The target is a DUF771 domain-containing protein from Lactobacillaceae.

Target sequence: MEITMPDSVLDKKIDEAVQKRLEDTGLIGRTIDINEFRKKYCGGKSAEWVRQMIFDRYPEVNFDKGGWVVNPRTSPQGRKAIIFEKQAAKWIEKHKFELDWNERII

Starting nanobody, numbered sequentially along its chain: QVQLQESGGGLVQAGGSLRLSCKASGITFSRYTMTWYRQAPGKERELVAYISSDGRTYTVDSVKGRFTISRDNVQNTVYLEMNNLKPEDTAVYYCNARGPGPDADYWGQGTQVTVSS

Predicted complex (target, then binder):
Amino acid sequence: MEITMPDSVLDKKIDEAVQKRLEDTGLIGRTIDINEFRKKYCGGKSAEWVRQMIFDRYPEVNFDKGGWVVNPRTSPQGRKAIIFEKQAAKWIEKHKFELDWNERII
Amino acid sequence: QVQLQESGGGLVQAGGSLRLSCKASGITFSRYTMTWYRQAPGKERELVAYISSDGRTYTVDSVKGRFTISRDNVQNTVYLEMNNLKPEDTAVYYCNARGPGPDADYWGQGTQVTVSS
Repeated sequence: MEITMPDSVLDKKIDEAVQKRLEDTGLIGRTIDINEFRKKYCGGKSAEWVRQMIFDRYPEVNFDKGGWVVNPRTSPQGRKAIIFEKQAAKWIEKHKFELDWNERII
Repeated sequence: QVQLQESGGGLVQAGGSLRLSCKASGITFSRYTMTWYRQAPGKERELVAYISSDGRTYTVDSVKGRFTISRDNVQNTVYLEMNNLKPEDTAVYYCNARGPGPDADYWGQGTQVTVSS
């Protein structure tokens, strides 16, 4: 019956192993999308507010610079933001007084 | 080319006053939030105060009542007026500008403030 493992199942197992390795190194915890991040950590501010006030203005949060958000702006190919929740939560707590929560998007 | 140039630092006795200035060029200054940070030797850089593009201000509790941030959009300059200075205010003070668009995060080189007891 189960003679061979489909390539899609093998690919998923590889992705799971990479995810676990990243968690083991302390680079990531659970990942969340921008809708969960804005609701849980940003008081329900819009996704564009988060992009303008946090992602654009604090380049250090970009994963390419050692931070906690991958694809801080959705690519033309539709790749959405991936946010490492543990690091993002710590960052919000440390920087909440630097952020101007009353600033309107432009 | 974006440049932020701090000035007005120096040596002052405790209880004295200084006014720091940060002149900006290469940005649309009126659209930027201007922030002062400071860093004492061996310590992490810390927030001091910010002033938003529309003039709203925030000042951290440790210097509230002693430090005042203001801006002049004609001169493209942000100020930090520091009164009743204490030895623990000794640090390098950095000007920061954050504004519209990706990677709009700029830093000056810093100015030293030394408060002798």

However plausible they seem, the structures and binding effects described here are computed, not measured.

The first mutant carries G101N in the nanobody's CDR3 and is predicted to impair binding severely. In the starting design, which serves as the baseline, G101 only grazes target D56, and with asparagine there the nanobody cannot be placed reliably on the target. So slight a contact does not explain the loss. Glycine may instead allow a loop shape that is harder to reach with a side chain present.

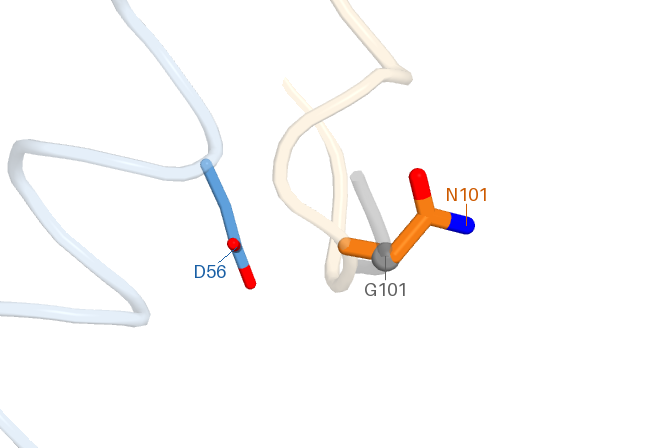
G101N is overlaid on the baseline pose, with the old residue in gray, the new side chain in orange and target D56 in blue. Only one of the repeated predictions is pictured each time, with dashes for its possible hydrogen bonds; the text goes by what most predictions agree on, which may be fewer bonds.

Combining R31S in CDR1 with P100I in CDR3 gives a mutant that comes out far behind in the prediction. Both original residues make only glancing contact with target I106, and the mutant has no dependable binding mode. The loss of arginine's charge or of proline's restraint on the backbone could be responsible, but the two effects cannot be separated.

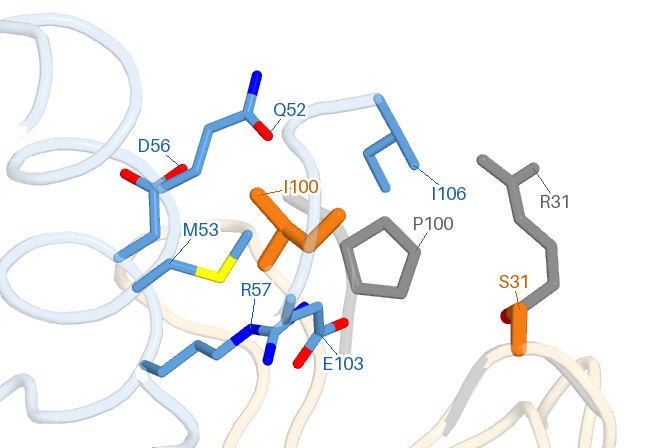
P100I and R31S are overlaid on the baseline pose near target Q52, M53, D56, R57, E103 and I106.

The substitutions R56P in CDR2 and R98S in CDR3 are together predicted to impair binding greatly. Binder R56 forms a salt bridge with target D100 and rests against N102. Binder R98 lies against target R57 and Y58, hydrogen bonds to Y58 and to the backbone of R57, and forms a salt bridge with target E98. No convincing complex emerges without the two arginines, plausibly because neither proline nor serine can supply their reach or their positive charge.

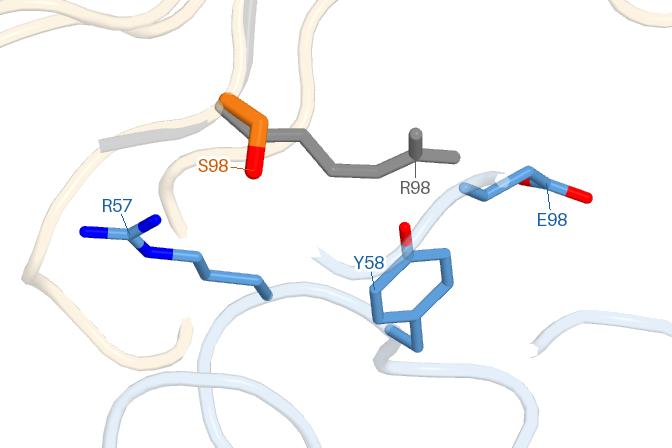
R98S is shown in the baseline pose with target R57, Y58 and E98.

With Y50L in CDR2 and D105H in CDR3, the nanobody falls far behind the baseline in the prediction. Binder Y50 lies against target E98 and D100, while binder D105 contacts target P59 and sits near the like charge of E60. Histidine might be expected to ease that repulsion, but leucine simultaneously removes a broad aromatic surface. The mutant's placement is uncertain, and this pair alone cannot show which substitution is at fault.

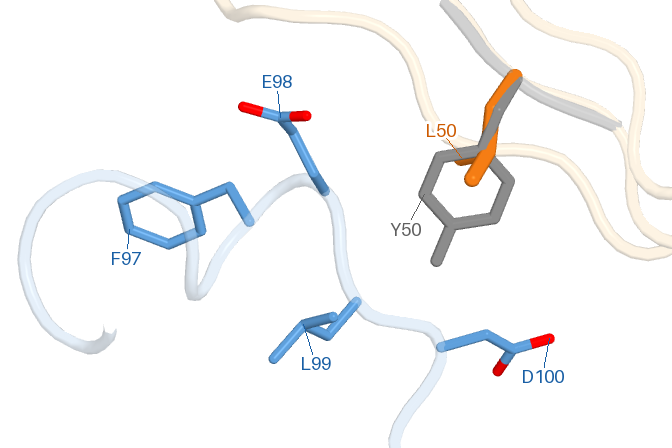
Y50L is overlaid on the baseline pose beside target F97, E98, L99 and D100.

G99Y, in CDR3, is predicted to impair binding sharply. Binder G99 brushes target R57, whereas the tyrosine mutant finds no well-defined position on the target. A lightly contacting glycine does not necessarily mark an empty pocket: there may be no room for a ring, or the loop may need glycine's backbone freedom.

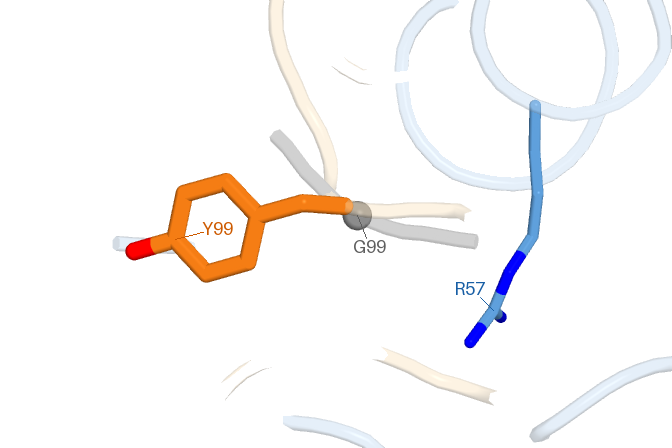
G99Y is shown next to target R57.

The CDR3 pair R98E and D105N comes out far behind in the prediction. Asparagine removes the negative charge near target E60 while keeping roughly the shape that rests on P59. Glutamate, however, reverses the charge of the binder residue that pairs with target E98. Turning a salt bridge into a repulsion is the likelier cause, although neither substitution is isolated and there is no reliable mutant structure to inspect.

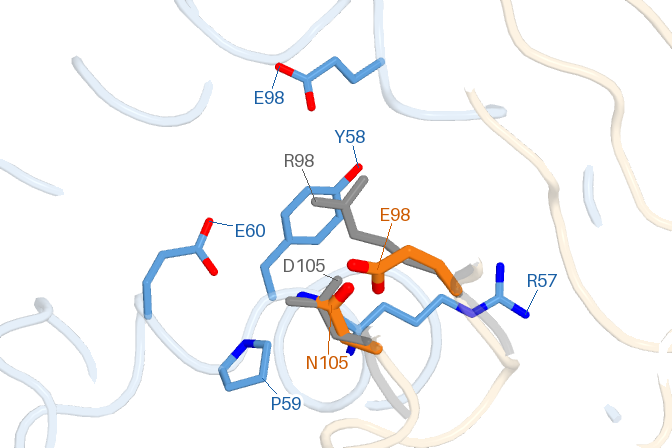
R98E and D105N are shown in the baseline pose with target R57, Y58, P59, E60 and E98.

Making Y58F in CDR2 together with G101P in CDR3 is predicted to impair binding heavily. Binder Y58 leans on target F97, and phenylalanine keeps its ring while dropping the hydroxyl. Proline is the more drastic change, replacing the flexible glycine beside target D56 with a tightly constrained residue. The complex is no longer modelled with confidence. Given the result for G101N, suspicion falls on the proline, though Y58F is not cleared.

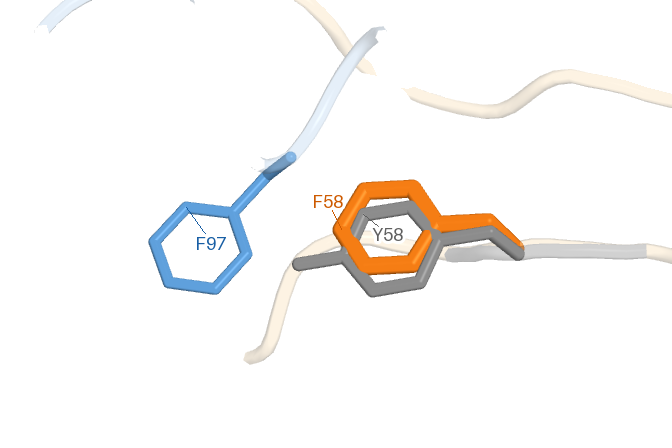
Y58F is overlaid on the baseline pose beside target F97.

The single CDR3 substitution D103P leaves the nanobody far behind in the prediction. Binder D103 holds the target in two ways, through a salt bridge to K65 and a backbone-to-backbone hydrogen bond with D56. Proline has neither a charge nor a backbone amide hydrogen, and it may also bend the loop. Any of these could explain why the mutant lacks a credible pose.

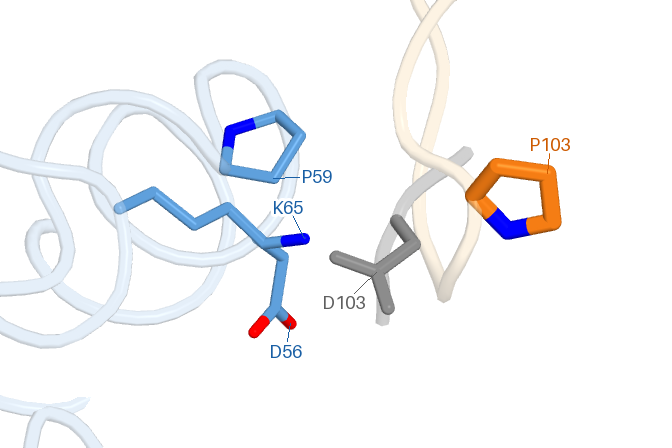
D103P is shown with target D56, P59 and K65.

A104S, one position further along CDR3, is predicted to improve binding greatly. Where alanine only skims target D56, serine forms a backbone-to-backbone hydrogen bond with it. Elsewhere, binder T33 in CDR1 gains a hydrogen bond to target E103. Because the new bond to D56 uses the main chain, the hydroxyl probably acts indirectly, perhaps by favoring a loop conformation that sits more closely against the target. This mutant becomes the baseline, and A104S is carried forward.

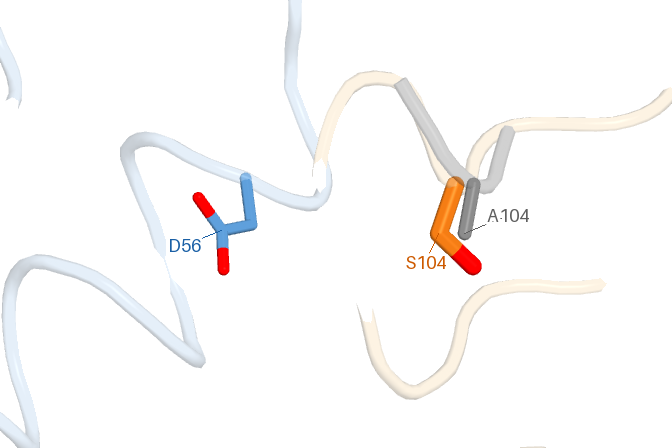
A104S is shown next to target D56.

On this background, R56H in CDR2 comes out far behind in the prediction. The arginine's salt bridge to target D100 and its packing against N102 dwindle to faint contacts, as might be expected of a shorter, mostly uncharged side chain. The damage also spreads. Three other contacts of the new baseline disappear: the hydrogen bond from binder T33 to target E103, the one from the backbone of binder G99 to target R57, and the packing of binder P100 against target I106.

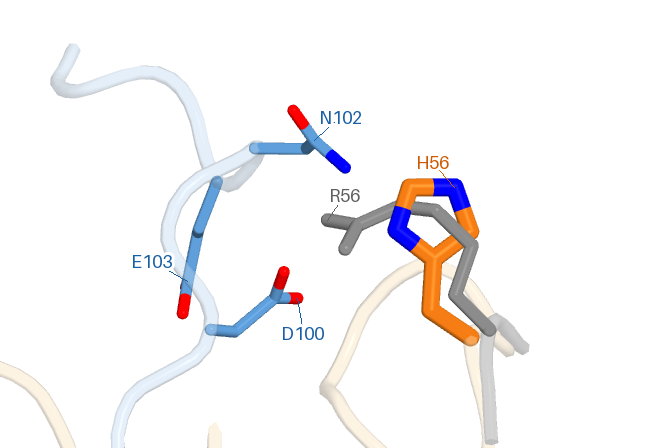
R56H is shown with target D100, N102 and E103.

Y50L, now made alone on the baseline, is predicted to impair binding severely. Tyrosine lies against target E98 and D100, but with leucine no trustworthy arrangement of the two proteins is found. The substitution is therefore harmful in the prediction even without D105H. A branched aliphatic side chain seems a poor replacement for a flat ring bearing a polar group on this largely acidic stretch of the target.

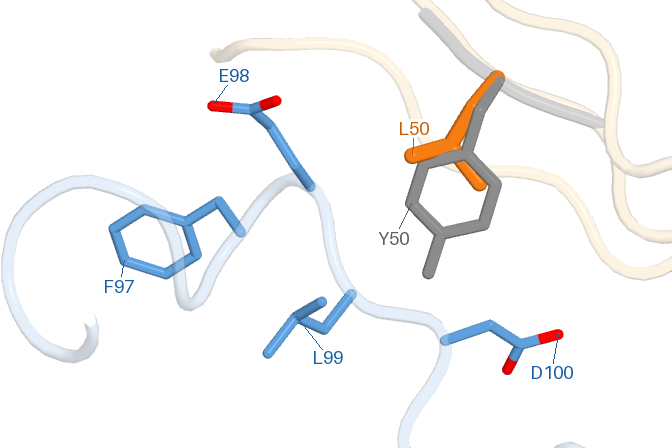
Y50L is shown in the baseline pose with target F97, E98, L99 and D100.

The mutant carrying T33V in CDR1 and D105H in CDR3 ends up far behind in the prediction. Valine resembles threonine in shape but lacks the hydroxyl that can hydrogen bond to target E103. Histidine puts a bulkier side chain beside target P59 and E60. The mutant's pose is unresolved, and either change could be responsible. None of the pairs that remove the charge of binder D105 has helped, but each includes a second substitution that could mask a benefit.

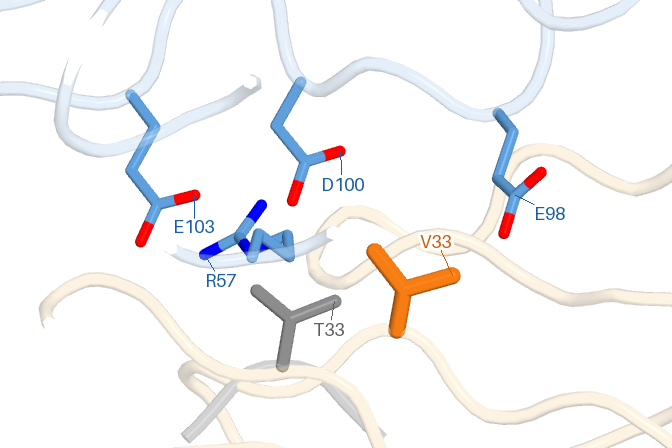
T33V is shown with target R57, E98, D100 and E103.

R56Q in CDR2 is predicted to impair binding by a wide margin. Glutamine is polar but neutral, and it keeps no stable contact with the target in place of arginine's hold on D100 and N102. The nanobody shifts, losing the contacts of its T33 with target E103, its Y50 with target D100 and its P100 with target I106. Together with R56H, this suggests that a long, positively charged side chain here helps set the orientation of the whole binder.

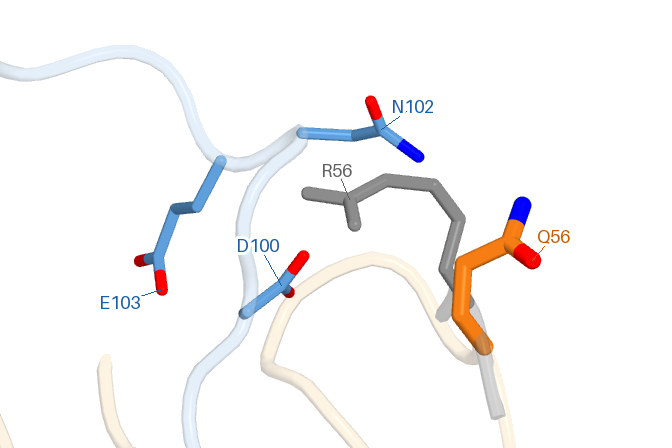
R56Q is shown beside target D100, N102 and E103.

With S104K in CDR3, the design comes out far behind in the prediction. The baseline's serine shares a main-chain hydrogen bond with target D56, while the lysine mutant cannot be positioned with any certainty. A positive charge near an aspartate looks attractive, but a backbone contact does not mean that the side chains face each other. Since alanine and serine both support a modelled complex, the position probably needs a small residue.

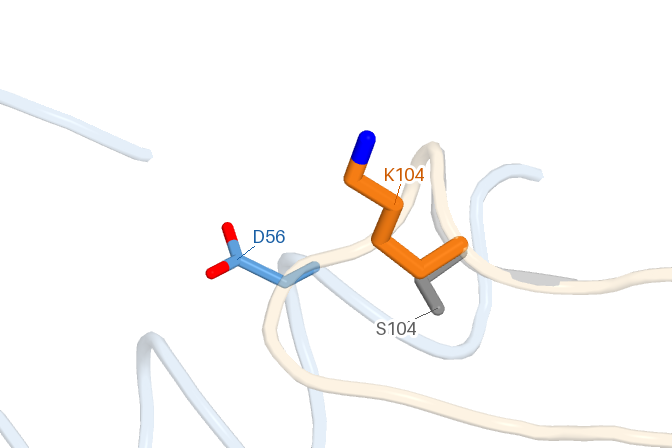
S104K is overlaid on the baseline pose beside target D56.

The CDR3 substitution G99P is predicted to impair binding greatly. In the baseline, the backbone of G99 hydrogen bonds to target R57. Proline restricts the main-chain geometry on which such a bond depends, and the mutant yields no reliable complex. As tyrosine also fares badly here, glycine's small size or flexibility appears to matter.

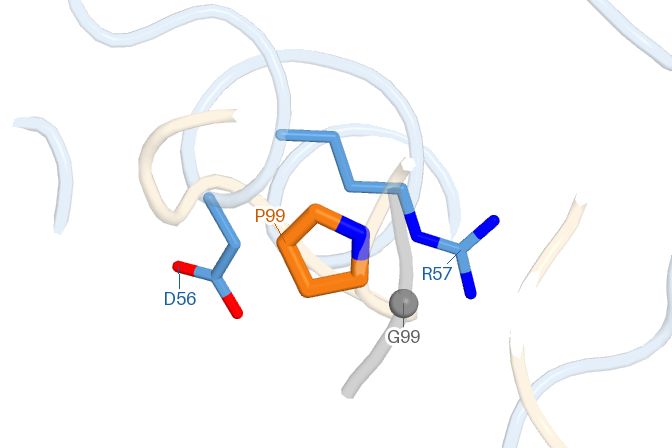
G99P is shown with target D56 and R57.

Pairing Y50W in CDR2 with P100V in CDR3 is predicted to improve binding. Tryptophan keeps the tyrosine's contacts with target E98 and D100, extends them to L99 and adds a hydrogen bond to the backbone of F97. There are costs: valine only brushes target I106, where proline sat snugly, and binder T33 loses its hydrogen bond to target E103. The larger ring, with its indole NH, is the likely source of the gain, though neither substitution is tested alone. Both are kept.

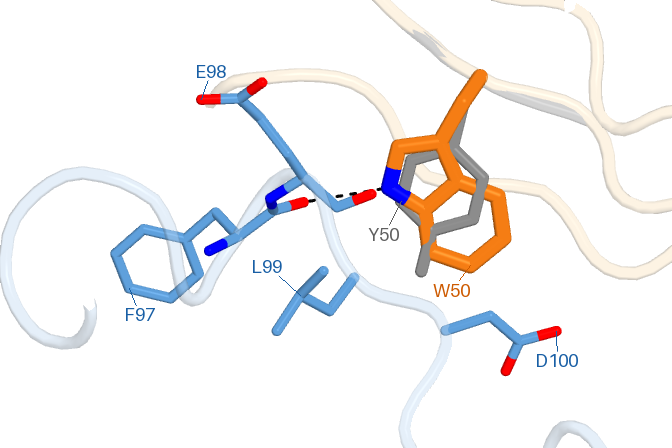
Y50W is shown with target F97, E98, L99 and D100.

The best design overall thus carries Y50W, P100V and A104S. It comes out far ahead of the starting nanobody in the prediction, and its interface is modelled with confidence.

Final sequence: QVQLQESGGGLVQAGGSLRLSCKASGITFSRYTMTWYRQAPGKERELVAWISSDGRTYTVDSVKGRFTISRDNVQNTVYLEMNNLKPEDTAVYYCNARGVGPDSDYWGQGTQVTVSS

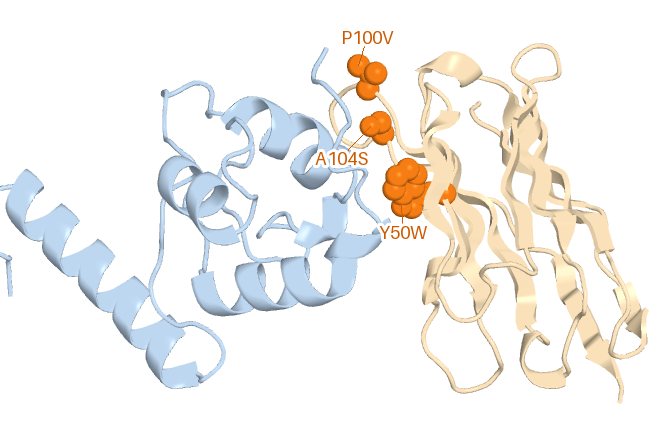
The final complex is shown with the target in pale blue, the binder in pale orange and the side chains introduced by Y50W, P100V and A104S as orange spheres.

For this target, the predictions favor a binder that meets the acidic E98 and D100 with long, positive side chains and surrounds them with aromatic ones. Binder R56 pairs with target D100, and binder R98 pairs with target E98 while also engaging target R57 and Y58. Binder position 50 suits a large aromatic residue able to hydrogen bond, with tryptophan in the best design. Binder Y58 and the framework residues Y37 and L47 complete the cover over target F97 and E98, and framework E44 forms a salt bridge with target K94, although these framework positions are untested.

In CDR3, the predictions favor a main chain that can hydrogen bond to target D56 and R57, with glycines at 99 and 101, a small serine at 104 and an aspartate at 103 to pair with target K65. The contacts with target E103 and I106 appear more negotiable, and the value of removing the like charge near target E60 remains open. The changes to avoid are shortening or neutralizing the two interface arginines, replacing the ring at binder position 50 with leucine, putting bulky side chains at 99 or 104, replacing the glycine at 101, and introducing proline at 99 or 103.